The target is the putative HNH nuclease YajD from Lactobacillaceae.

Target sequence: MSYHSKHRQQVHECGEPLCHAIVPISERYCAKHQSQHEAEWQAKKDAYHKSKLARAIKAQQAKQYDQTERDPESVAFYHSKQWQAVRDYVYARDLATCQSCGNVVQDRKIIDHIIPRRLCSPQEALDSANLWTLCYRCHYRKTKLEQIISQQPSGDNKLKHLGKKWWTKVLKEKKQ

Starting nanobody (VHH), numbered sequentially along the chain: EVQLVESGGGLVQAGGSLRLSCVASGITVSTSLLAWYRQPPGNERDWVATIFGSRIGYADSVKGRFTVSRDNAKNTLYLQMNSLEPEDTATYYCWDLLRNIWGQGTLVTVSS

Modelled complex:
Amino acid sequence: MSYHSKHRQQVHECGEPLCHAIVPISERYCAKHQSQHEAEWQAKKDAYHKSKLARAIKAQQAKQYDQTERDPESVAFYHSKQWQAVRDYVYARDLATCQSCGNVVQDRKIIDHIIPRRLCSPQEALDSANLWTLCYRCHYRKTKLEQIISQQPSGDNKLKHLGKKWWTKVLKEKKQ
Amino acid sequence: EVQLVESGGGLVQAGGSLRLSCVASGITVSTSLLAWYRQPPGNERDWVATIFGSRIGYADSVKGRFTVSRDNAKNTLYLQMNSLEPEDTATYYCWDLLRNIWGQGTLVTVSS
């Protein structure tokens, strides 16, 4: 029986699990799976680029708001190196996880003052014991409740005494 | 420049085990906020686990089966996956959350 195939060509199976296609040893994947991996990589890059662009747009909008609407002291605080360092520490301490609902917070670091910053001394505003990571929804809900409480008689004094445990319970129980 | 490179993916039968590696350069694994994510075919990425310092958090779907660990001398993050199920089939990614850098991923396929 004569041997018609090329001799000594080294081959192996496609590197994709459950695929048995035979490819030259120089190739990691068969044509189908190479195309899939390239497409997945491109989609990952596109998603990352879209996320980066979205963050840049939000940052520009926040900058414009800070320059026209916001108190200059607050702008300086949130752009300070001291704030950014404690913000990143708290985000890492909390494992990038909303301390109220347990959801991962990956698009934007939202670090909330348990006692609102406007009621804090400069030292308290940077105290990690008064800081926690919240998702957008829980932060929005807390902000709305803070406004309601603040409008009551002695509301700001009440806010100074509402701790992490109280807020965690209140924010979780508001699921309807 | 920061780079994360995942490896160790492959085909495994249900009930089997596999260990994934994420080799880091440009950062120190022991002091970084790192996570494992996975993307099942045709689905969105799912959080698997996050580690910072001595703190580790796991998704409910993997608790008790998956373990995150580090080798500081090799600057490498590991994901030990035990009792694998077909639903664990996905591309697994290592991610530096503070720097928003992730690797190209490693495919895990669990056959029934």

All structures and outcomes described here are computed predictions, not measurements.

The first variant, F52R/R55K in the binder's CDR2, ranks far lower than the starting design. In the starting design, binder Phe52 rests against target Ala92 and Arg93, and binder Arg55 lies against target Leu95. With both replacements, the nanobody cannot be placed reliably on the target. An arginine at position 52 may be repelled by target Arg93, but its effect cannot be separated from that of R55K. The starting design remains the running best.

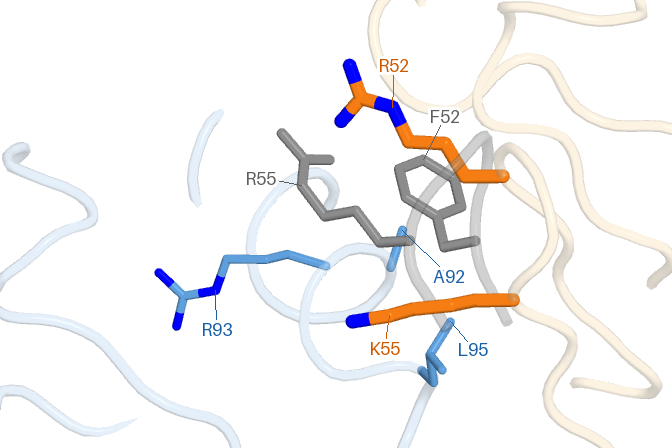
F52R/R55K beside target Ala92, Arg93 and Leu95, with old side chains in gray, new ones in orange and target residues in blue. Only one of the repeated predictions is pictured each time, with dashes for its possible hydrogen bonds; the text counts only contacts that most of the models share.

G57K, also in CDR2, ranks higher and becomes the running best. Binder Gly57 only grazes target Leu95, whereas the lysine reaches target Thr97. Elsewhere, hydrogen bonds appear from binder Tyr93 to target Lys44 and from binder Asn100 to target Tyr48, while binder Trp95 loses contact with target Gln106. The long lysine side chain plausibly helps by covering surface that glycine cannot reach, though the more distant changes may also contribute.

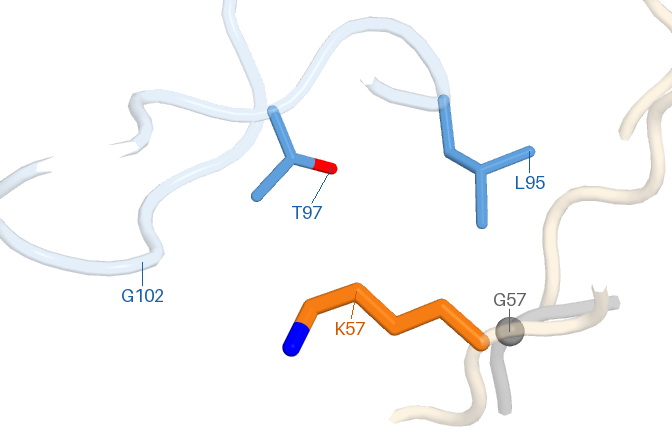
G57K with target Leu95, Thr97 and Gly102.

With L33G in CDR1, the design ranks far lower than the running best. Binder Leu33 sits against target Tyr91, Ala92 and Leu95, a largely nonpolar patch where a helix gives way to a loop. Glycine leaves no side chain to cover it, and the variant has no dependable binding pose. This suggests that the leucine helps anchor the interface.

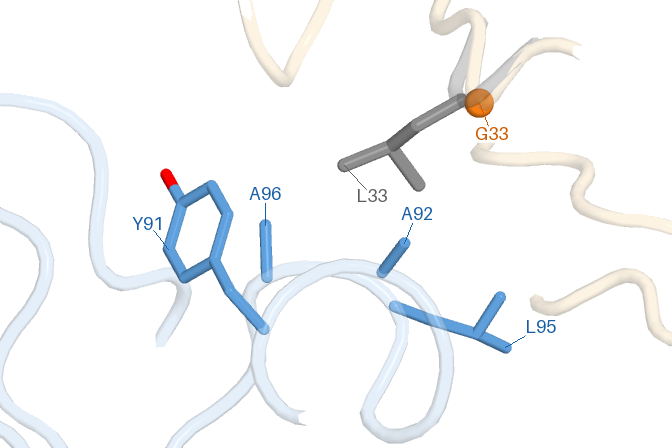
L33G with target Tyr91, Ala92, Leu95 and Ala96.

The CDR3 replacement L97F ranks higher and is carried forward with G57K. Binder Leu97 only brushes target Tyr91 and Ala96, while phenylalanine fits against both and extends to target Val104 and Gln106. The nanobody shifts, bringing its Trp95 and Trp102 against target Gln106 and giving up its contacts with target Lys44 and Tyr48. The larger, flat ring probably fills a space between the target's helix and loop that leucine leaves partly empty.

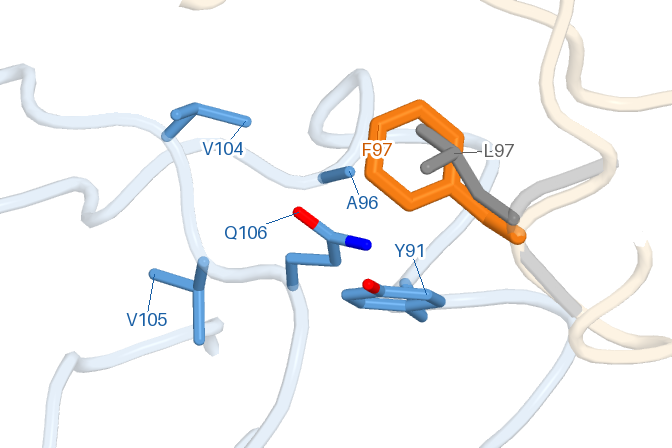
L97F with target Tyr91, Ala96, Val104 and Gln106, the old binder superimposed on the new pose.

At the neighboring position, L98P ranks far lower and is dropped. Binder Leu98 lies against Asp88 and Tyr91 of the target helix, but proline keeps no lasting contact with the target. The pose moves, and binder Trp102 comes away from target Gln106. Besides having less reach, proline restricts the backbone and may bend CDR3 into a less suitable shape.

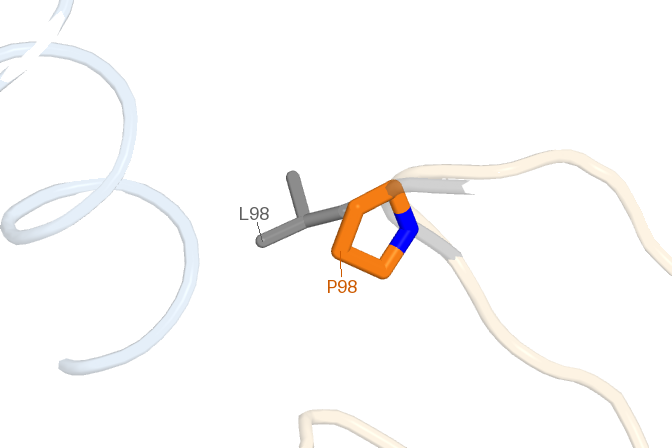
L98P, with the old binder superimposed on the new pose.

The L33I variant ranks far lower than the running best. Where binder Leu33 meets target Tyr91, Ala92 and Leu95, isoleucine yields no trustworthy model of the complex. The two side chains have the same size and similar hydrophobicity, so shape is the likely cause. Isoleucine branches right next to the backbone, and leucine one carbon farther out.

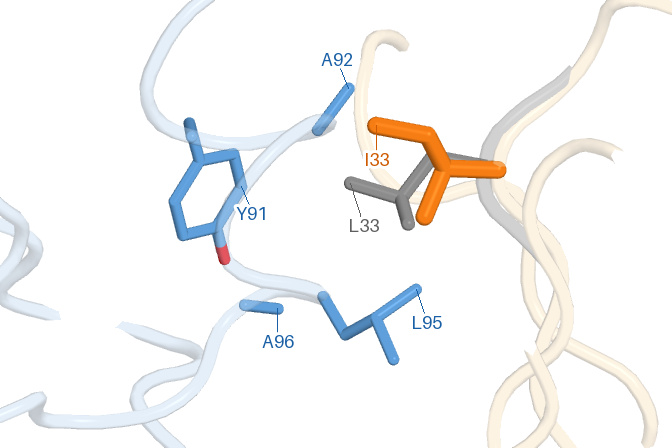
L33I overlaid on the earlier design's pose, with target Tyr91, Ala92, Leu95 and Ala96.

L33M puts an unbranched side chain at the same position and also ranks far lower. Methionine keeps the leucine's contacts with target Tyr91, Ala92 and Leu95 and adds target Ala96. However, the nanobody settles differently, separating binder Thr50 from target Leu95 and binder Leu98 from target Asp88. The extra local contact seems to come at the expense of the surrounding fit, and Leu33 stays.

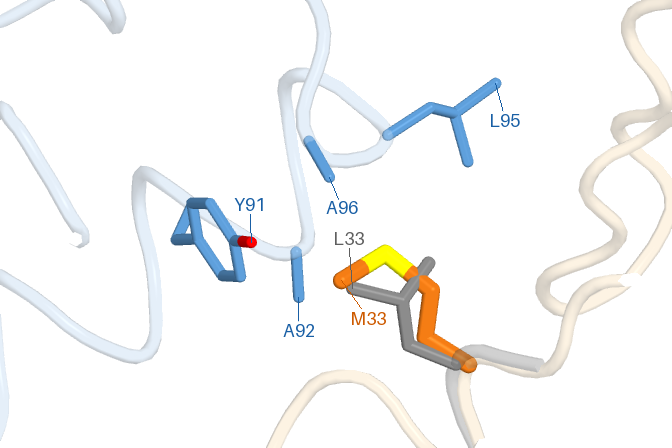
L33M with target Tyr91, Ala92, Leu95 and Ala96, the old binder superimposed on the new pose.

F52M in CDR2 leaves the ranking essentially unchanged, so the running best keeps Phe52. In this design the phenylalanine leans on target Ala92, and methionine does the same. A flexible nonpolar chain apparently covers the alanine's methyl group about as well as a ring does.

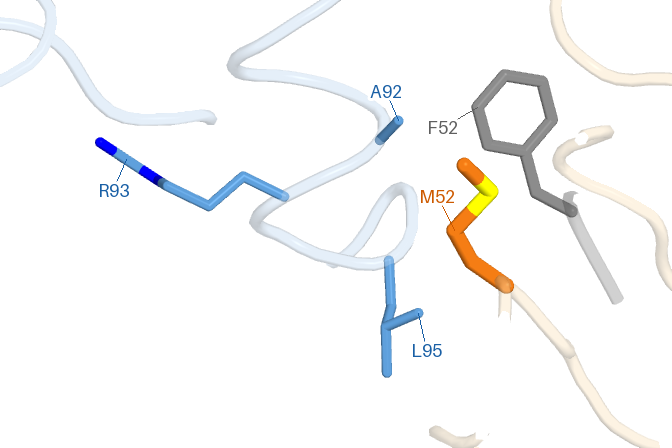
F52M with target Ala92, Arg93 and Leu95.

The variant carrying L98Q ranks about level with the running best and is not carried forward. Binder Leu98 rests on target Asp88 and Tyr91, whereas glutamine forms hydrogen bonds with the backbone of target Asp88 and with target Lys109. These polar contacts seem to make up for the lost packing. Unlike proline, glutamine stays engaged with the target and puts no special constraint on the loop.

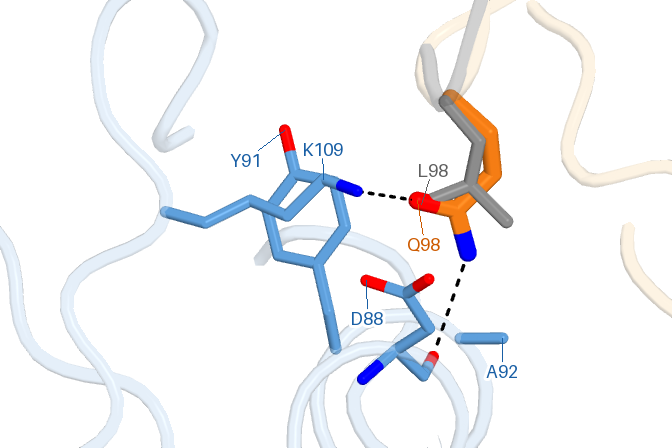
L98Q with target Asp88, Tyr91, Ala92 and Lys109.

L33W brings a tryptophan into CDR1, and the design ranks far lower. The leucine's fit against target Tyr91, Ala92 and Leu95 gives way to a complex with no well-defined arrangement. The indole ring is probably too bulky for this site, and the running best retains Leu33.

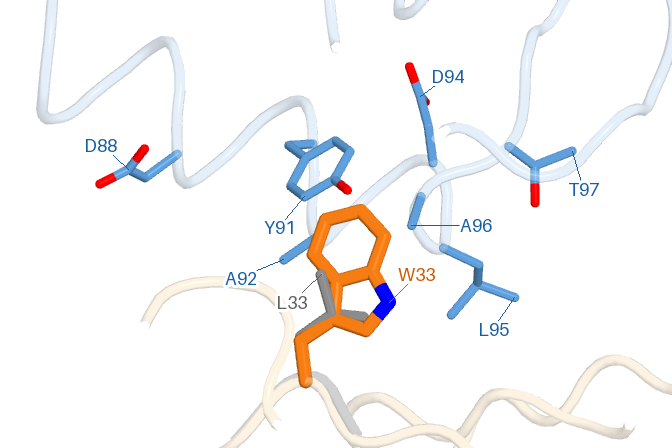
L33W overlaid on the earlier design's pose, with target residues including Tyr91, Ala92, Leu95 and Ala96.

In CDR3, F97H ranks far lower than the running best. Binder Phe97 spans target Tyr91, Ala96, Val104 and Gln106. Histidine forms a hydrogen bond to target Tyr91 and still touches target Ala96, but no longer lies against the rest. Binder Trp102 also loses target Gln106, while binder Phe52 picks up target Arg93. A hydrogen bond from a smaller, more polar ring appears to be a poor exchange for broad nonpolar coverage, and Phe97 is kept.

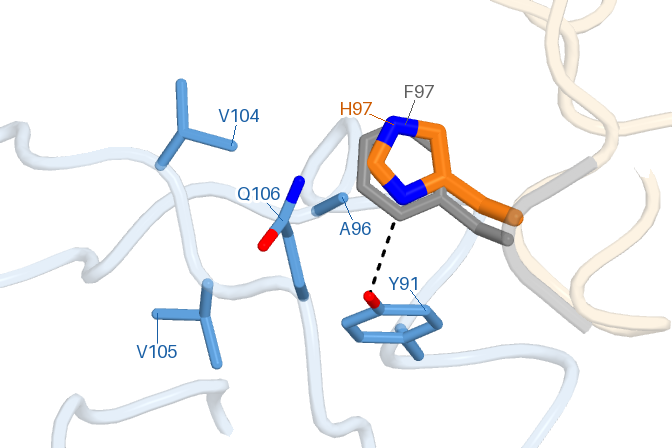
F97H with target Tyr91, Ala96, Val104 and Gln106.

The double replacement T50W/F97S ranks far lower and is discarded. In the running best, binder Thr50 contacts target Leu95, and binder Phe97 bridges the target's helix and loop. The variant finds no reliable position on the target. Serine may leave a cavity where the ring was, and tryptophan may crowd target Leu95, but neither replacement is tested alone.

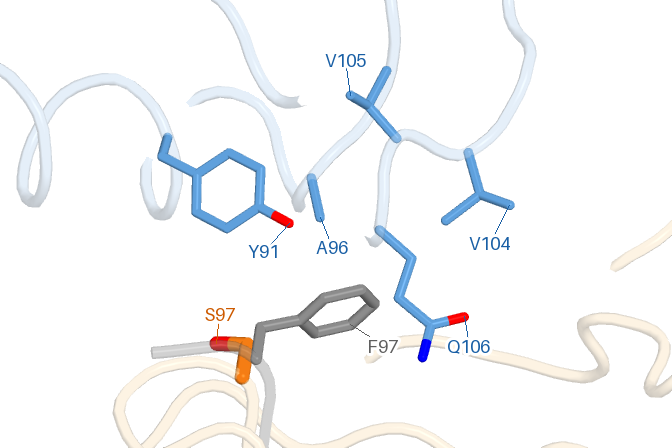
F97S with target Tyr91, Ala96, Val104 and Gln106, the variant overlaid on the earlier design's pose.

With L33V, the nanobody ranks far lower, leaving the running best as it is. No convincing pose remains to compare with the leucine's contacts on target Tyr91, Ala92 and Leu95. Valine is shorter than leucine and branches next to the backbone as isoleucine does, which supports the idea that this site needs both the reach and the shape of leucine.

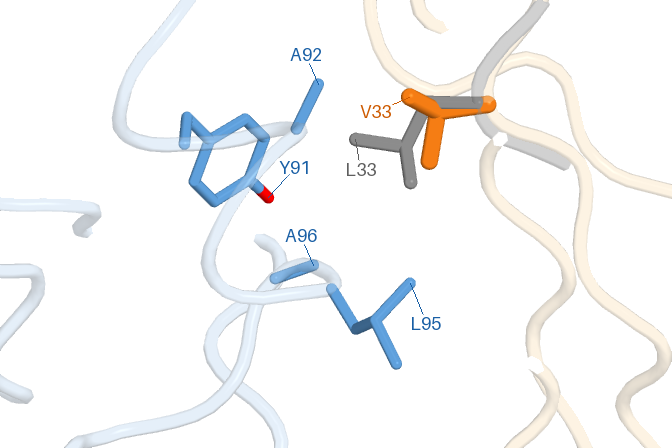
L33V overlaid on the earlier design's pose, with target Tyr91, Ala92, Leu95 and Ala96.

I51V in CDR2 ranks about the same as the running best and is not adopted. Both isoleucine and valine make only glancing contact with target Leu95, so removing a methyl group here presumably changes little at the interface.

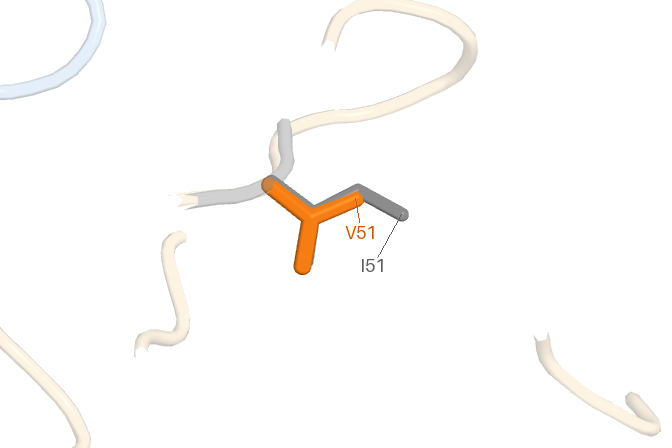
I51V, with the old binder superimposed on the new pose.

F52Y/N100R, which alters CDR2 and CDR3 together, ranks higher and becomes the running best. Binder Tyr52 keeps the phenylalanine's contact with target Ala92 and also lies against target Arg93. Binder Asn100 has no persistent target contact in the preceding design, whereas arginine forms hydrogen bonds to the backbone of target Gln106 and Asp107. Tyrosine rings often pair well with arginine side chains, and the long arginine at position 100 suits donating hydrogen bonds to exposed loop carbonyls. Either replacement, or both, could account for the gain.

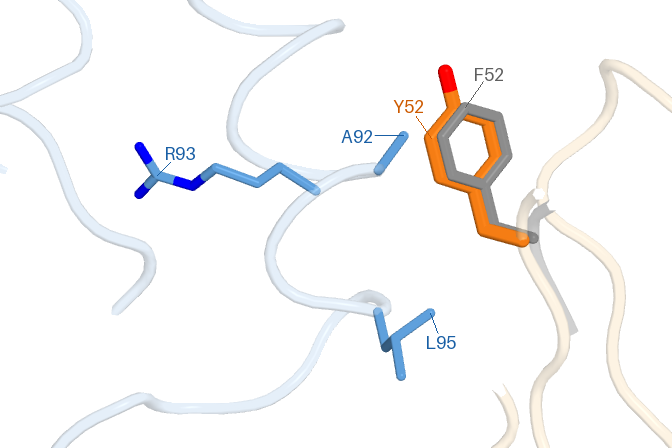
F52Y with target Ala92, Arg93 and Leu95.

The best design overall carries F52Y/G57K/L97F/N100R. It ranks far higher than the starting design, and its interface is predicted with confidence.

Final sequence: EVQLVESGGGLVQAGGSLRLSCVASGITVSTSLLAWYRQPPGNERDWVATIYGSRIKYADSVKGRFTVSRDNAKNTLYLQMNSLEPEDTATYYCWDFLRRIWGQGTLVTVSS

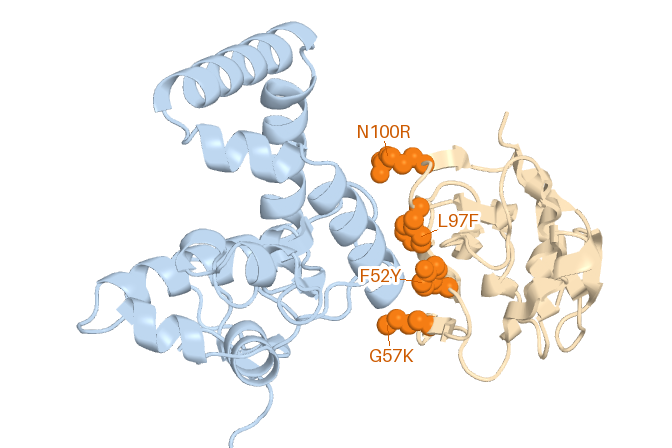
The whole final complex, with the target in pale blue, the binder in pale orange and the side chains that differ from the start as orange spheres.

The predictions favor a binder that covers the target's helical Asp88, Tyr91, Ala92 and Arg93 together with the loop residues from Leu95 to Lys109. At the center, they call for closely fitted nonpolar side chains: leucine at binder position 33, against target Tyr91, Ala92 and Leu95, and phenylalanine at binder position 97, reaching from target Tyr91 to Gln106. In the final model, binder Tyr37 and Trp95 also meet target Gln106, binder Trp47 meets target Val104, and binder Thr50 and Arg55 meet target Leu95, though no variant isolates their contributions.

Around this center, the predictions favor side chains long enough to reach the target. Lysine at binder position 57 extends to target Thr97, and binder Tyr52 and Arg100 are favored as a pair, engaging the target's helix and loop backbone respectively. There is some freedom here, since methionine in place of binder Phe52, valine at 51 and glutamine at 98 each leave predicted binding about unchanged.

The replacements to avoid are those that alter the size or shape of binder Leu33, even conservatively, along with histidine at 97, proline at 98, and the pairs F52R/R55K and T50W/F97S. In these models, an added contact or hydrogen bond does not compensate for disturbing the central nonpolar fit.